Reading a nanobody interface, one mutant at a time

The target is a thioesterase domain-containing protein from Actinomycetes: MTDLTREAASAFVAAAGLELDEVSGTKVVGHIDLSADHHTPWGVVHGGVYTTAVESAASIGASTAVADRGEFAVGVHNGTDFLRARTEGRVDVVAVPIQQGRVQQLWSVVITATDTGKEVARGQVRLQNVPMPGSK

The starting binder is a nanobody, numbered sequentially along its chain: EVQLVESGGGLVQAGESLRLSCAASGSISVFLFWGWYRQPPGKQREGVAAIILGTPEQYAESVKGRFAISKANAKNTVYLQMNSLRPEDTAVYYCKVANFNKEYWGQGTQVTVSS

Predicted complex (target, then binder):
């Protein structure tokens, strides 16, 4: 890949609206400002928004954890539970590892409504550490 | 919101080296892309080097083997080491960082390479 104009993320990933506040190999913190752009036809936030945020946050943290080894992390399972319906407002996204092995990682991601403190969604992502594509 | 300030530019002779720095007003660890661009006189801005999370460092063909990008998260700084400089490397150099929805640019620093 020699095109240096490539966007950091696809339109699909960007549409979830995850904004990153803290990133390390052991923690990712972000937020989403939920709006009508995230809605199902029934006027509530589509659960896929949360699943996408769970995947992105876990993938970023896991890849950050192994980047110094010339690796990144590829998701192999995402289990996300949707706990409370919402139509709008800020949610906080917090990802932390449960296990960081040589070959695989397991990350926990909890999404919480900023105004109430209640969980809106929670998930786990299993990832496999793999060599960066196209490396030397 | 983050602000970026490039430094380290100047006038040098062909064959010499310069190191550019891009100091951020906040954490650079929250980005997925860290890169350098340049705008030669009378030309459009072009990509020079980039770090993208999960990929090897990327370089324009014209600078491969001569330039090296790096970053120090602890110092909130992105670097461009420029070796074996040529007159065609003369340009204003810009730093860029980006994540999913936002990108930020520095003001640029002039690099002039005389023959």
């Amino acid at each position: 890949m020699t095109d240096l104009t490539r966007e950091a993320a696809s339109a699909f990933v960007a549409a979830a609206g995850l904004e990153l506040d803290e990133v390390s190999g052991t923690k990712v913190v972000g937020h989403i400002d939920l709006s009508a752009d995230h809605h199902t036809p029934w006027g509530v936030v589509h659960g896929g928004v949360y699943t996408t945020a769970v995947e992105s946050a876990a993938s970023i943290g896991a890849s950050t954890a192994v980047a110094d080894r010339g690796e990144f992390a590829v998701g192999v399972h995402n289990g996300t539970d949707f706990l409370r319906a919402r139509t709008e407002g800020r949610v906080d996204v917090v990802a932390v590892p449960i296990q960081q092995g040589r070959v695989q990682q397991l990350w926990s991601v909890v999404i919480t409504a900023t105004d109430t403190g209640k969980e809106v969604a929670r998930g786990q992502v299993r990832l496999q550490n793999v060599p960066m594509p196209g490396s030397k | 919101e983050v602000q970026l300030v490039e430094s380290g530019g100047g006038l040098v002779q062909a064959g010499e080296s310069l190191r550019l720095s891009c100091a951020a007003s906040g954490s650079i660890s929250v980005f997925l892309f860290w890169g350098w661009y340049r705008q030669p006189p009378g030309k459009q801005r072009e990509g020079v080097a980039a770090i993208i999370l999960g990929t090897p460092e990327q370089y324009a063909e014209s600078v491969k083997g001569r330039f090296a990008i790096s970053k120090a998260n602890a110092k909130n700084t992105v670097y461009l080491q420029m070796n074996s400089l040529r007159p065609e490397d003369t340009a204003v150099y810009y730093c860029k960082v980006a994540n999913f929805n936002k990108e930020y640019w520095g003001q640029g620093t002039q690099v002039t390479v005389s023959s």

The site combines a largely hydrophobic patch on the target (V13, L18, L20, V23, I60), the acidic residues E19, D21 and E22, and the N-terminal stretch. At the start, the binder's F100 in CDR3 and V30 and L32 in CDR1 cover the patch. CDR2 reaches the target's S63, M132 and P133, and framework residue Y37 hydrogen-bonds to the backbone of the target's L4.

Every structure here is predicted and every outcome computed, with nothing measured. Substitutions are always in the binder, and the residues they contact belong to the target. Each mutant is made from, and compared with, the running best.

Q: What do T55->S, P56->H and N99->T do to the starting design?

A: Predicted binding is stronger, and this mutant becomes the running best. T55 only grazed M132, whereas S55 hydrogen-bonds to the backbone of D68. H56 keeps proline's contact with M132 and trades P133 for A67 and G70. T99 remains peripheral. A better CDR2 fit is a plausible reason, but the pose also shifts, bringing the binder's Y37 into a hydrogen bond with E7.

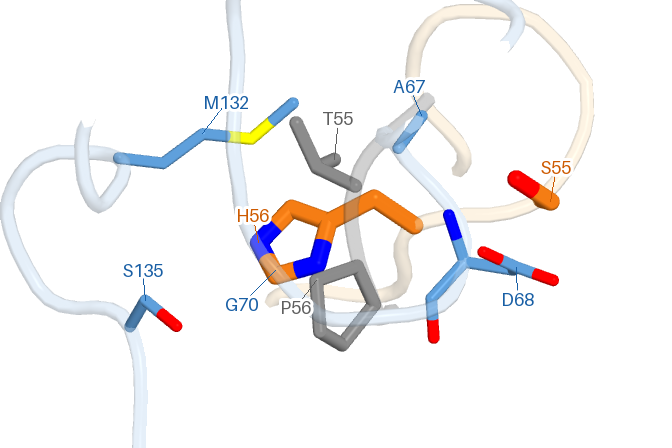
P56->H and T55->S near the target's A67, D68, G70 and M132, with the old binder laid onto the new pose (old side chains gray, new ones orange, target residues blue). The close-ups each come from a single predicted structure, whose polar contacts are dashed; only those that persist from model to model count as bonds in the text.

Q: How does a mutant with L32->M, H56->L and Q58->M compare?

A: It ranks far lower. M32 still meets L20 and I60 but misses V23, and L56 retains only M132. Methionine at 58 cannot repeat glutamine's side-chain hydrogen bond to the backbone of P133. All three positions give something up, so the blame cannot be placed on one.

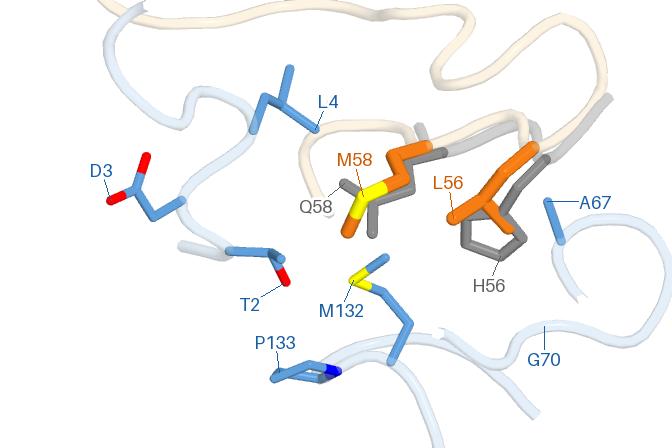
Q58->M and H56->L beside the target's L4, A67, G70, M132 and P133.

Q: What follows from Y59->R, N101->R and K102->G?

A: The model finds this mutant much less likely to bind. N101 donated a hydrogen bond to the backbone of L18 and rested against A14. The longer arginine leaves both for a salt bridge with E19, and the pose shifts. Positions 59 and 102 make little or no contact either way. The new charge pair apparently does not repay what is lost.

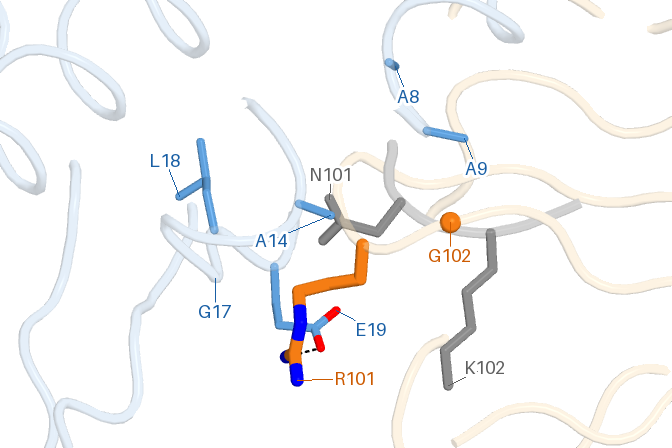
N101->R and K102->G near the target's A14, L18 and E19.

Q: And L32->I, S55->T and Q58->Y?

A: Predicted binding is far weaker, and the model cannot place the binder with confidence. The old residues supplied hydrophobic packing at 32 and hydrogen bonds to the backbones of D68 and P133. Branching or added bulk might disturb these, but there are no reliable new contacts to check.

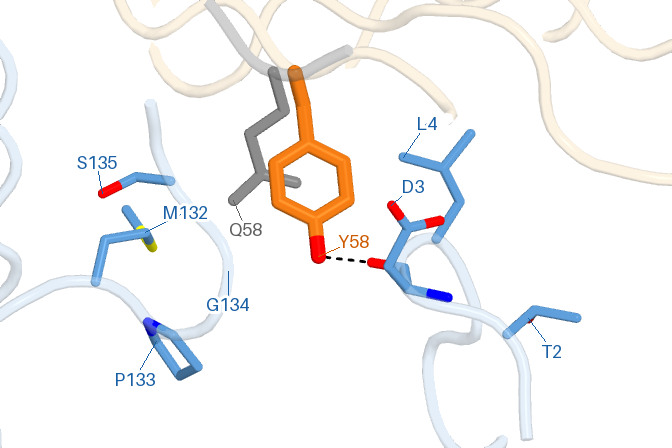
Q58->Y near the target's L4, M132 and P133.

Q: What happens with I52->V, L53->I and K96->M?

A: These are expected to reduce affinity sharply. Uncharged M96 gives up lysine's salt bridge with E7. I53 keeps S63 and T64 but no longer reaches A67, and V52 is as marginal as isoleucine was. The binder's S55 also loses D68, which suggests that even conservative changes may unsettle CDR2.

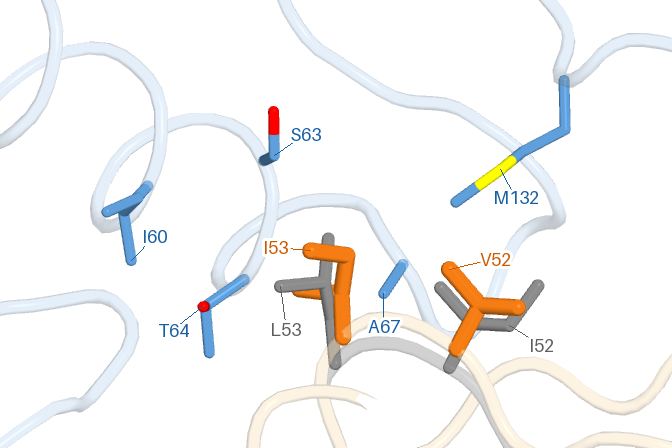
L53->I and I52->V beside the target's S63, T64, A67 and M132.

Q: How do the aromatic substitutions F33->Y, Y59->W and N101->F fare?

A: The mutant ranks lower. F101 lies against A14 and L18, but its ring has no donor to replace asparagine's hydrogen bond. Y33 leaves E7, as do the binder's Y37 and K96. Position 59 still has no lasting contact.

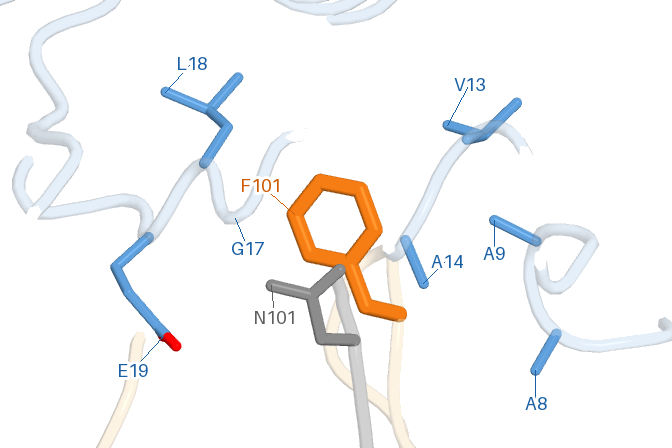
N101->F near the target's A14, L18 and E19.

Q: What is the effect of S55->N, H56->Y and K96->N?

A: Binding is predicted to be weaker. Y56 touches the same residues as histidine, so a larger ring can be accommodated. N55 stays against D68 without serine's backbone hydrogen bond, and N96 exchanges the E7 salt bridge for a hydrogen bond to R6. Either polar change could contribute.

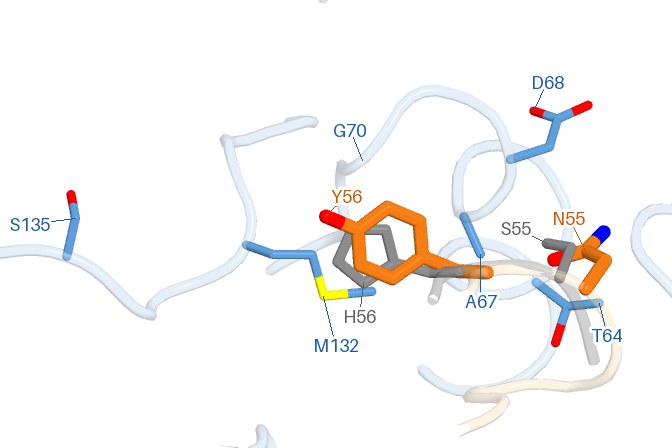
H56->Y and S55->N beside the target's A67, D68, G70 and M132.

Q: Where do I52->F, A98->G and E103->G leave the design?

A: It is less likely to bind, by the model. F52 gains packing against L4, T5 and M132, and G103 removes a negative charge from beside E7, while G98 loosens alanine's contact with E7. These contacts do not readily explain the decline. Two new glycines may make CDR3 too flexible.

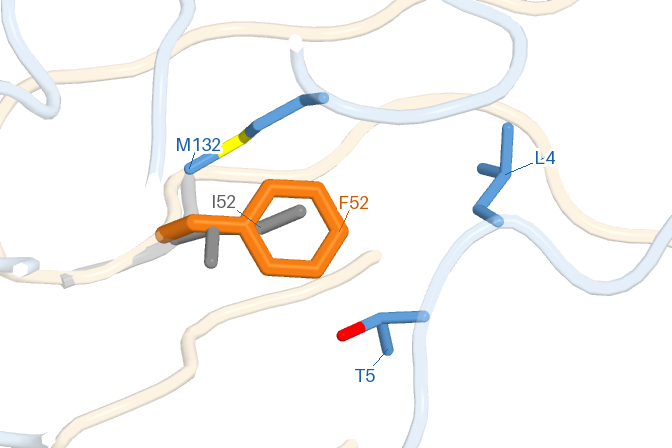
I52->F among the target's L4, T5 and M132.

Q: What comes of L32->M, A50->L and L53->S?

A: The mutant ranks far lower, with no dependable placement on the target. L32 had covered L20, V23 and I60, and L53 had lain along S63, T64 and A67. Serine offers much less nonpolar surface, and leucine adds bulk at 50, near L4, but the cause remains uncertain.

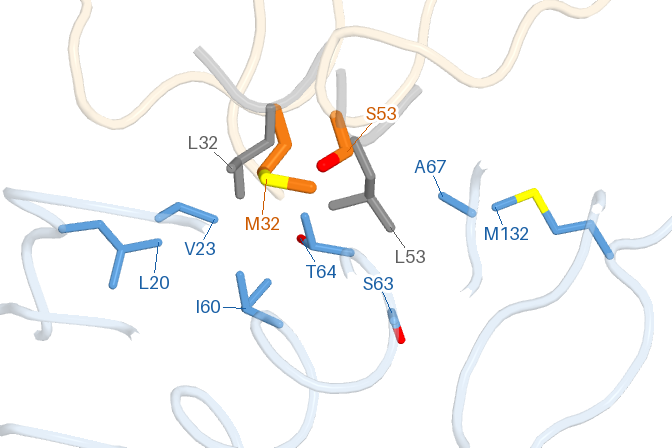
L53->S and L32->M near the target's L20, V23, I60 and T64, with the mutant laid onto the earlier design's pose.

Q: What about the polar set F33->N, I52->R and Y59->N?

A: A large reduction in affinity is expected. N33 adds a hydrogen bond to the backbone of E7, and R52, replacing a marginal isoleucine, forms a salt bridge with that residue. However, the binder's K96 loses its own bridge, and CDR2 loses T64 and G70. N59 stays out of contact. Extra bonds to E7 seem a poor trade for those losses.

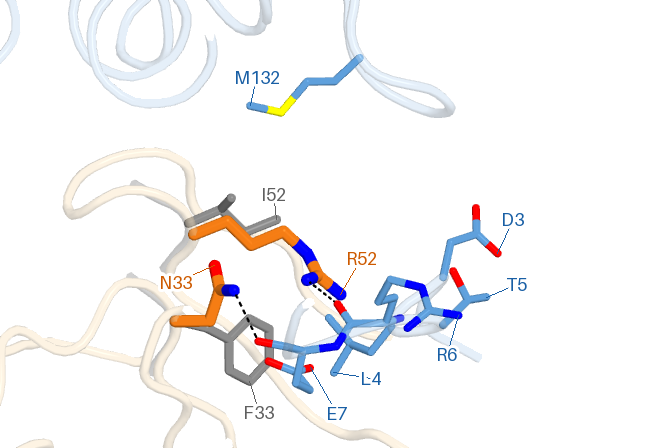
I52->R and F33->N near the target's L4 and E7.

Q: How does the model judge S55->N, N101->Y and E103->Y?

A: Predicted binding is much weaker. Y103 replaces a like-charge approach to E7 with a hydrogen bond, and Y101 hydrogen-bonds to E19. Yet the bonds from position 101 to the L18 backbone and from 55 to the D68 backbone both disappear. Those short polar links may matter more than their replacements.

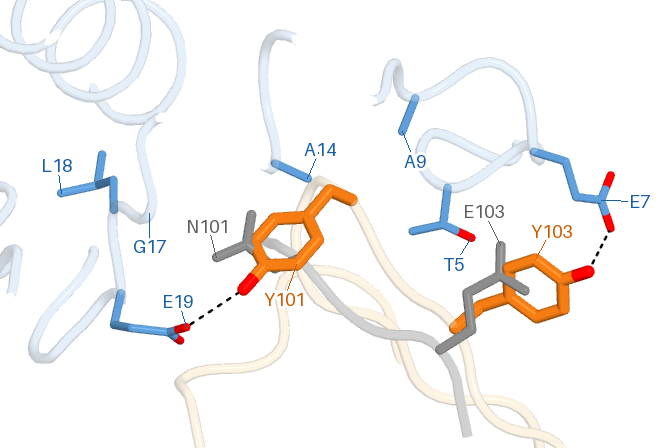
N101->Y and E103->Y near the target's E7, A14, L18 and E19.

Q: What do I28->K and F100->I bring?

A: This mutant is more likely to bind, by the model, and becomes the running best. The smaller I100 gives up A9 and S56 but keeps the hydrophobic V13, L18, L20 and I60. K28 brushes the acidic E19 and D21, where isoleucine had no lasting contact. The binder's S29 now meets E19, and its V30 forms a backbone-to-backbone hydrogen bond with L20. CDR1 may sit better as a result, though neither substitution is tested alone. The gain comes despite lost contacts with E7.

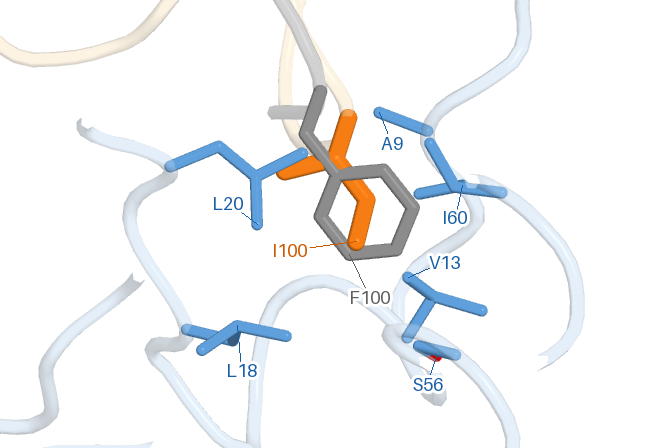
F100->I among the target's V13, L18, L20 and I60.

Q: What results from V30->Y, F33->T and N101->I?

A: It ranks far below the running best. Y30 keeps the backbone bond to L20 and the contact with V23, but loses valine's packing against L20 and D21. I101 abandons A14 and L18 for E19, a poor partner for a nonpolar side chain. Position 33 has no lasting contact before or after. The binder's S29 and L32 also lose contacts, suggesting a looser CDR1.

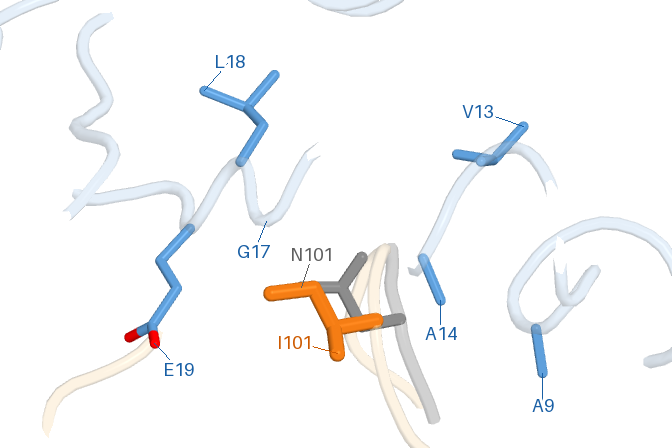
N101->I near the target's A14, L18 and E19.

Q: And F33->L, N101->D and E103->D?

A: The set is expected to reduce affinity. Aspartate at 101 has nearly asparagine's shape and still touches A14, but it lacks the amide donor, and the bond to L18 is lost. D103 gains a hydrogen bond to the backbone of A8 while staying near the like-charged E7. L33 makes no lasting contact, and CDR1 again loosens.

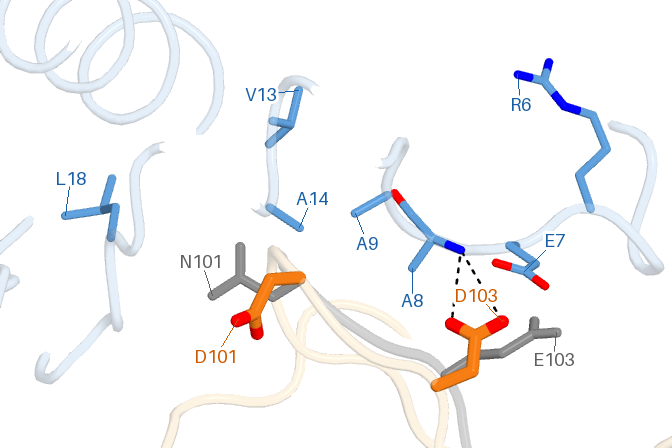
N101->D and E103->D near the target's E7, A8, A14 and L18.

Q: What happens with Q58->E, T99->D and K102->R?

A: Predicted binding is stronger, making this the running best. R102 forms a salt bridge with E19, where lysine had no lasting contact in the preceding design, and the binder's N101 stays in place. Position 58 moves from L4 to M1. D99, replacing a threonine that grazed A8, sits near the like-charged E19. The salt bridge is the likeliest benefit, although it is not isolated.

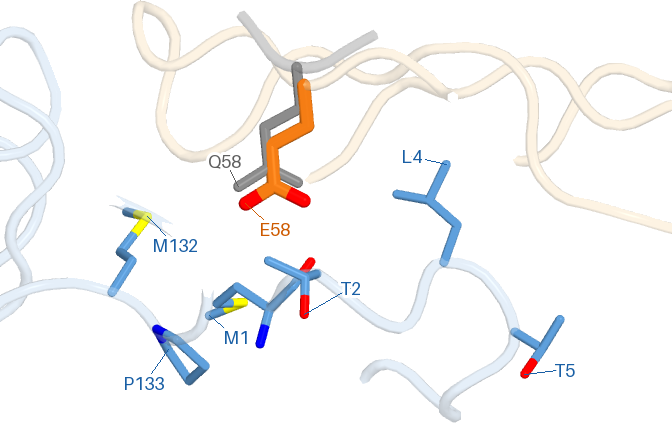
Q58->E near the target's M1, L4 and P133.

Q: How do K28->L and D99->F compare?

A: The mutant ranks much lower. F99 removes the like-charge pairing with E19 but finds no partner of its own. L28 loses lysine's light touch on E19, and the binder's S29 and L32 lose contacts with E19, L20 and V23. Polar residues at 28 and 99 may support the loops in ways their sparse contacts do not show.

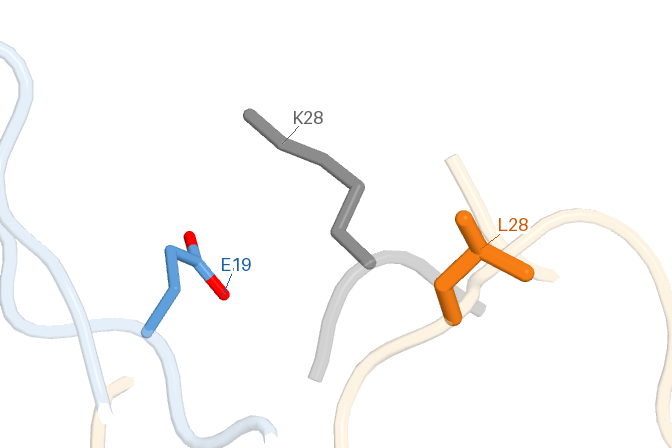
K28->L near the target's E19.

The overall best design carries I28->K, T55->S, P56->H, Q58->E, N99->D (by way of threonine), F100->I and K102->R. It ranks far higher than the start, and its interface is predicted with confidence: EVQLVESGGGLVQAGESLRLSCAASGSKSVFLFWGWYRQPPGKQREGVAAIILGSHEEYAESVKGRFAISKANAKNTVYLQMNSLRPEDTAVYYCKVADINREYWGQGTQVTVSS

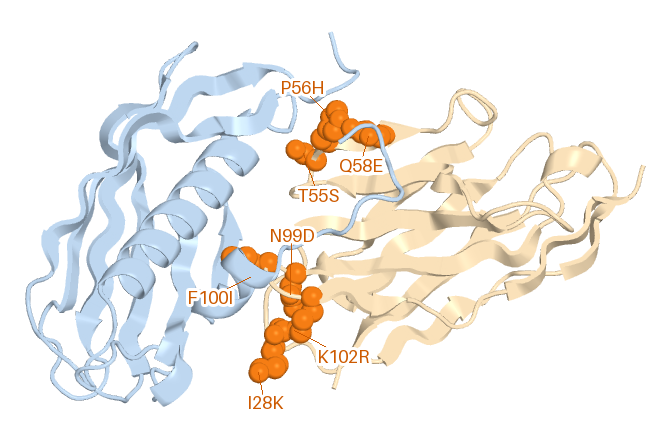
The whole final complex, with the target pale blue, the binder pale orange and the side chains that differ from the start as orange spheres.

For this target, the predictions favor aliphatic side chains on the hydrophobic patch: the binder's V30, L32 and I100 against the target's V13, L18, L20, V23 and I60. The binder's L53 covers S63, T64 and A67, with H56 against A67 and M132.

Around that core, they favor hydrogen bonds to the target's backbone: S29 and V30 to L20, Y37 to L4, S55 to D68, K96 to R6 and N101 to L18. They also favor positive charge near the target's E19, supplied by the binder's R102 and perhaps K28.

The changes to avoid are replacing N101 or L32, enlarging S55 and putting glycines into CDR3. Every mutant with such a change ranks lower, though always alongside other substitutions. Extra bonds to the target's E7 and the removal of like-charge pairs are not enough, in these mutants, to enhance predicted affinity.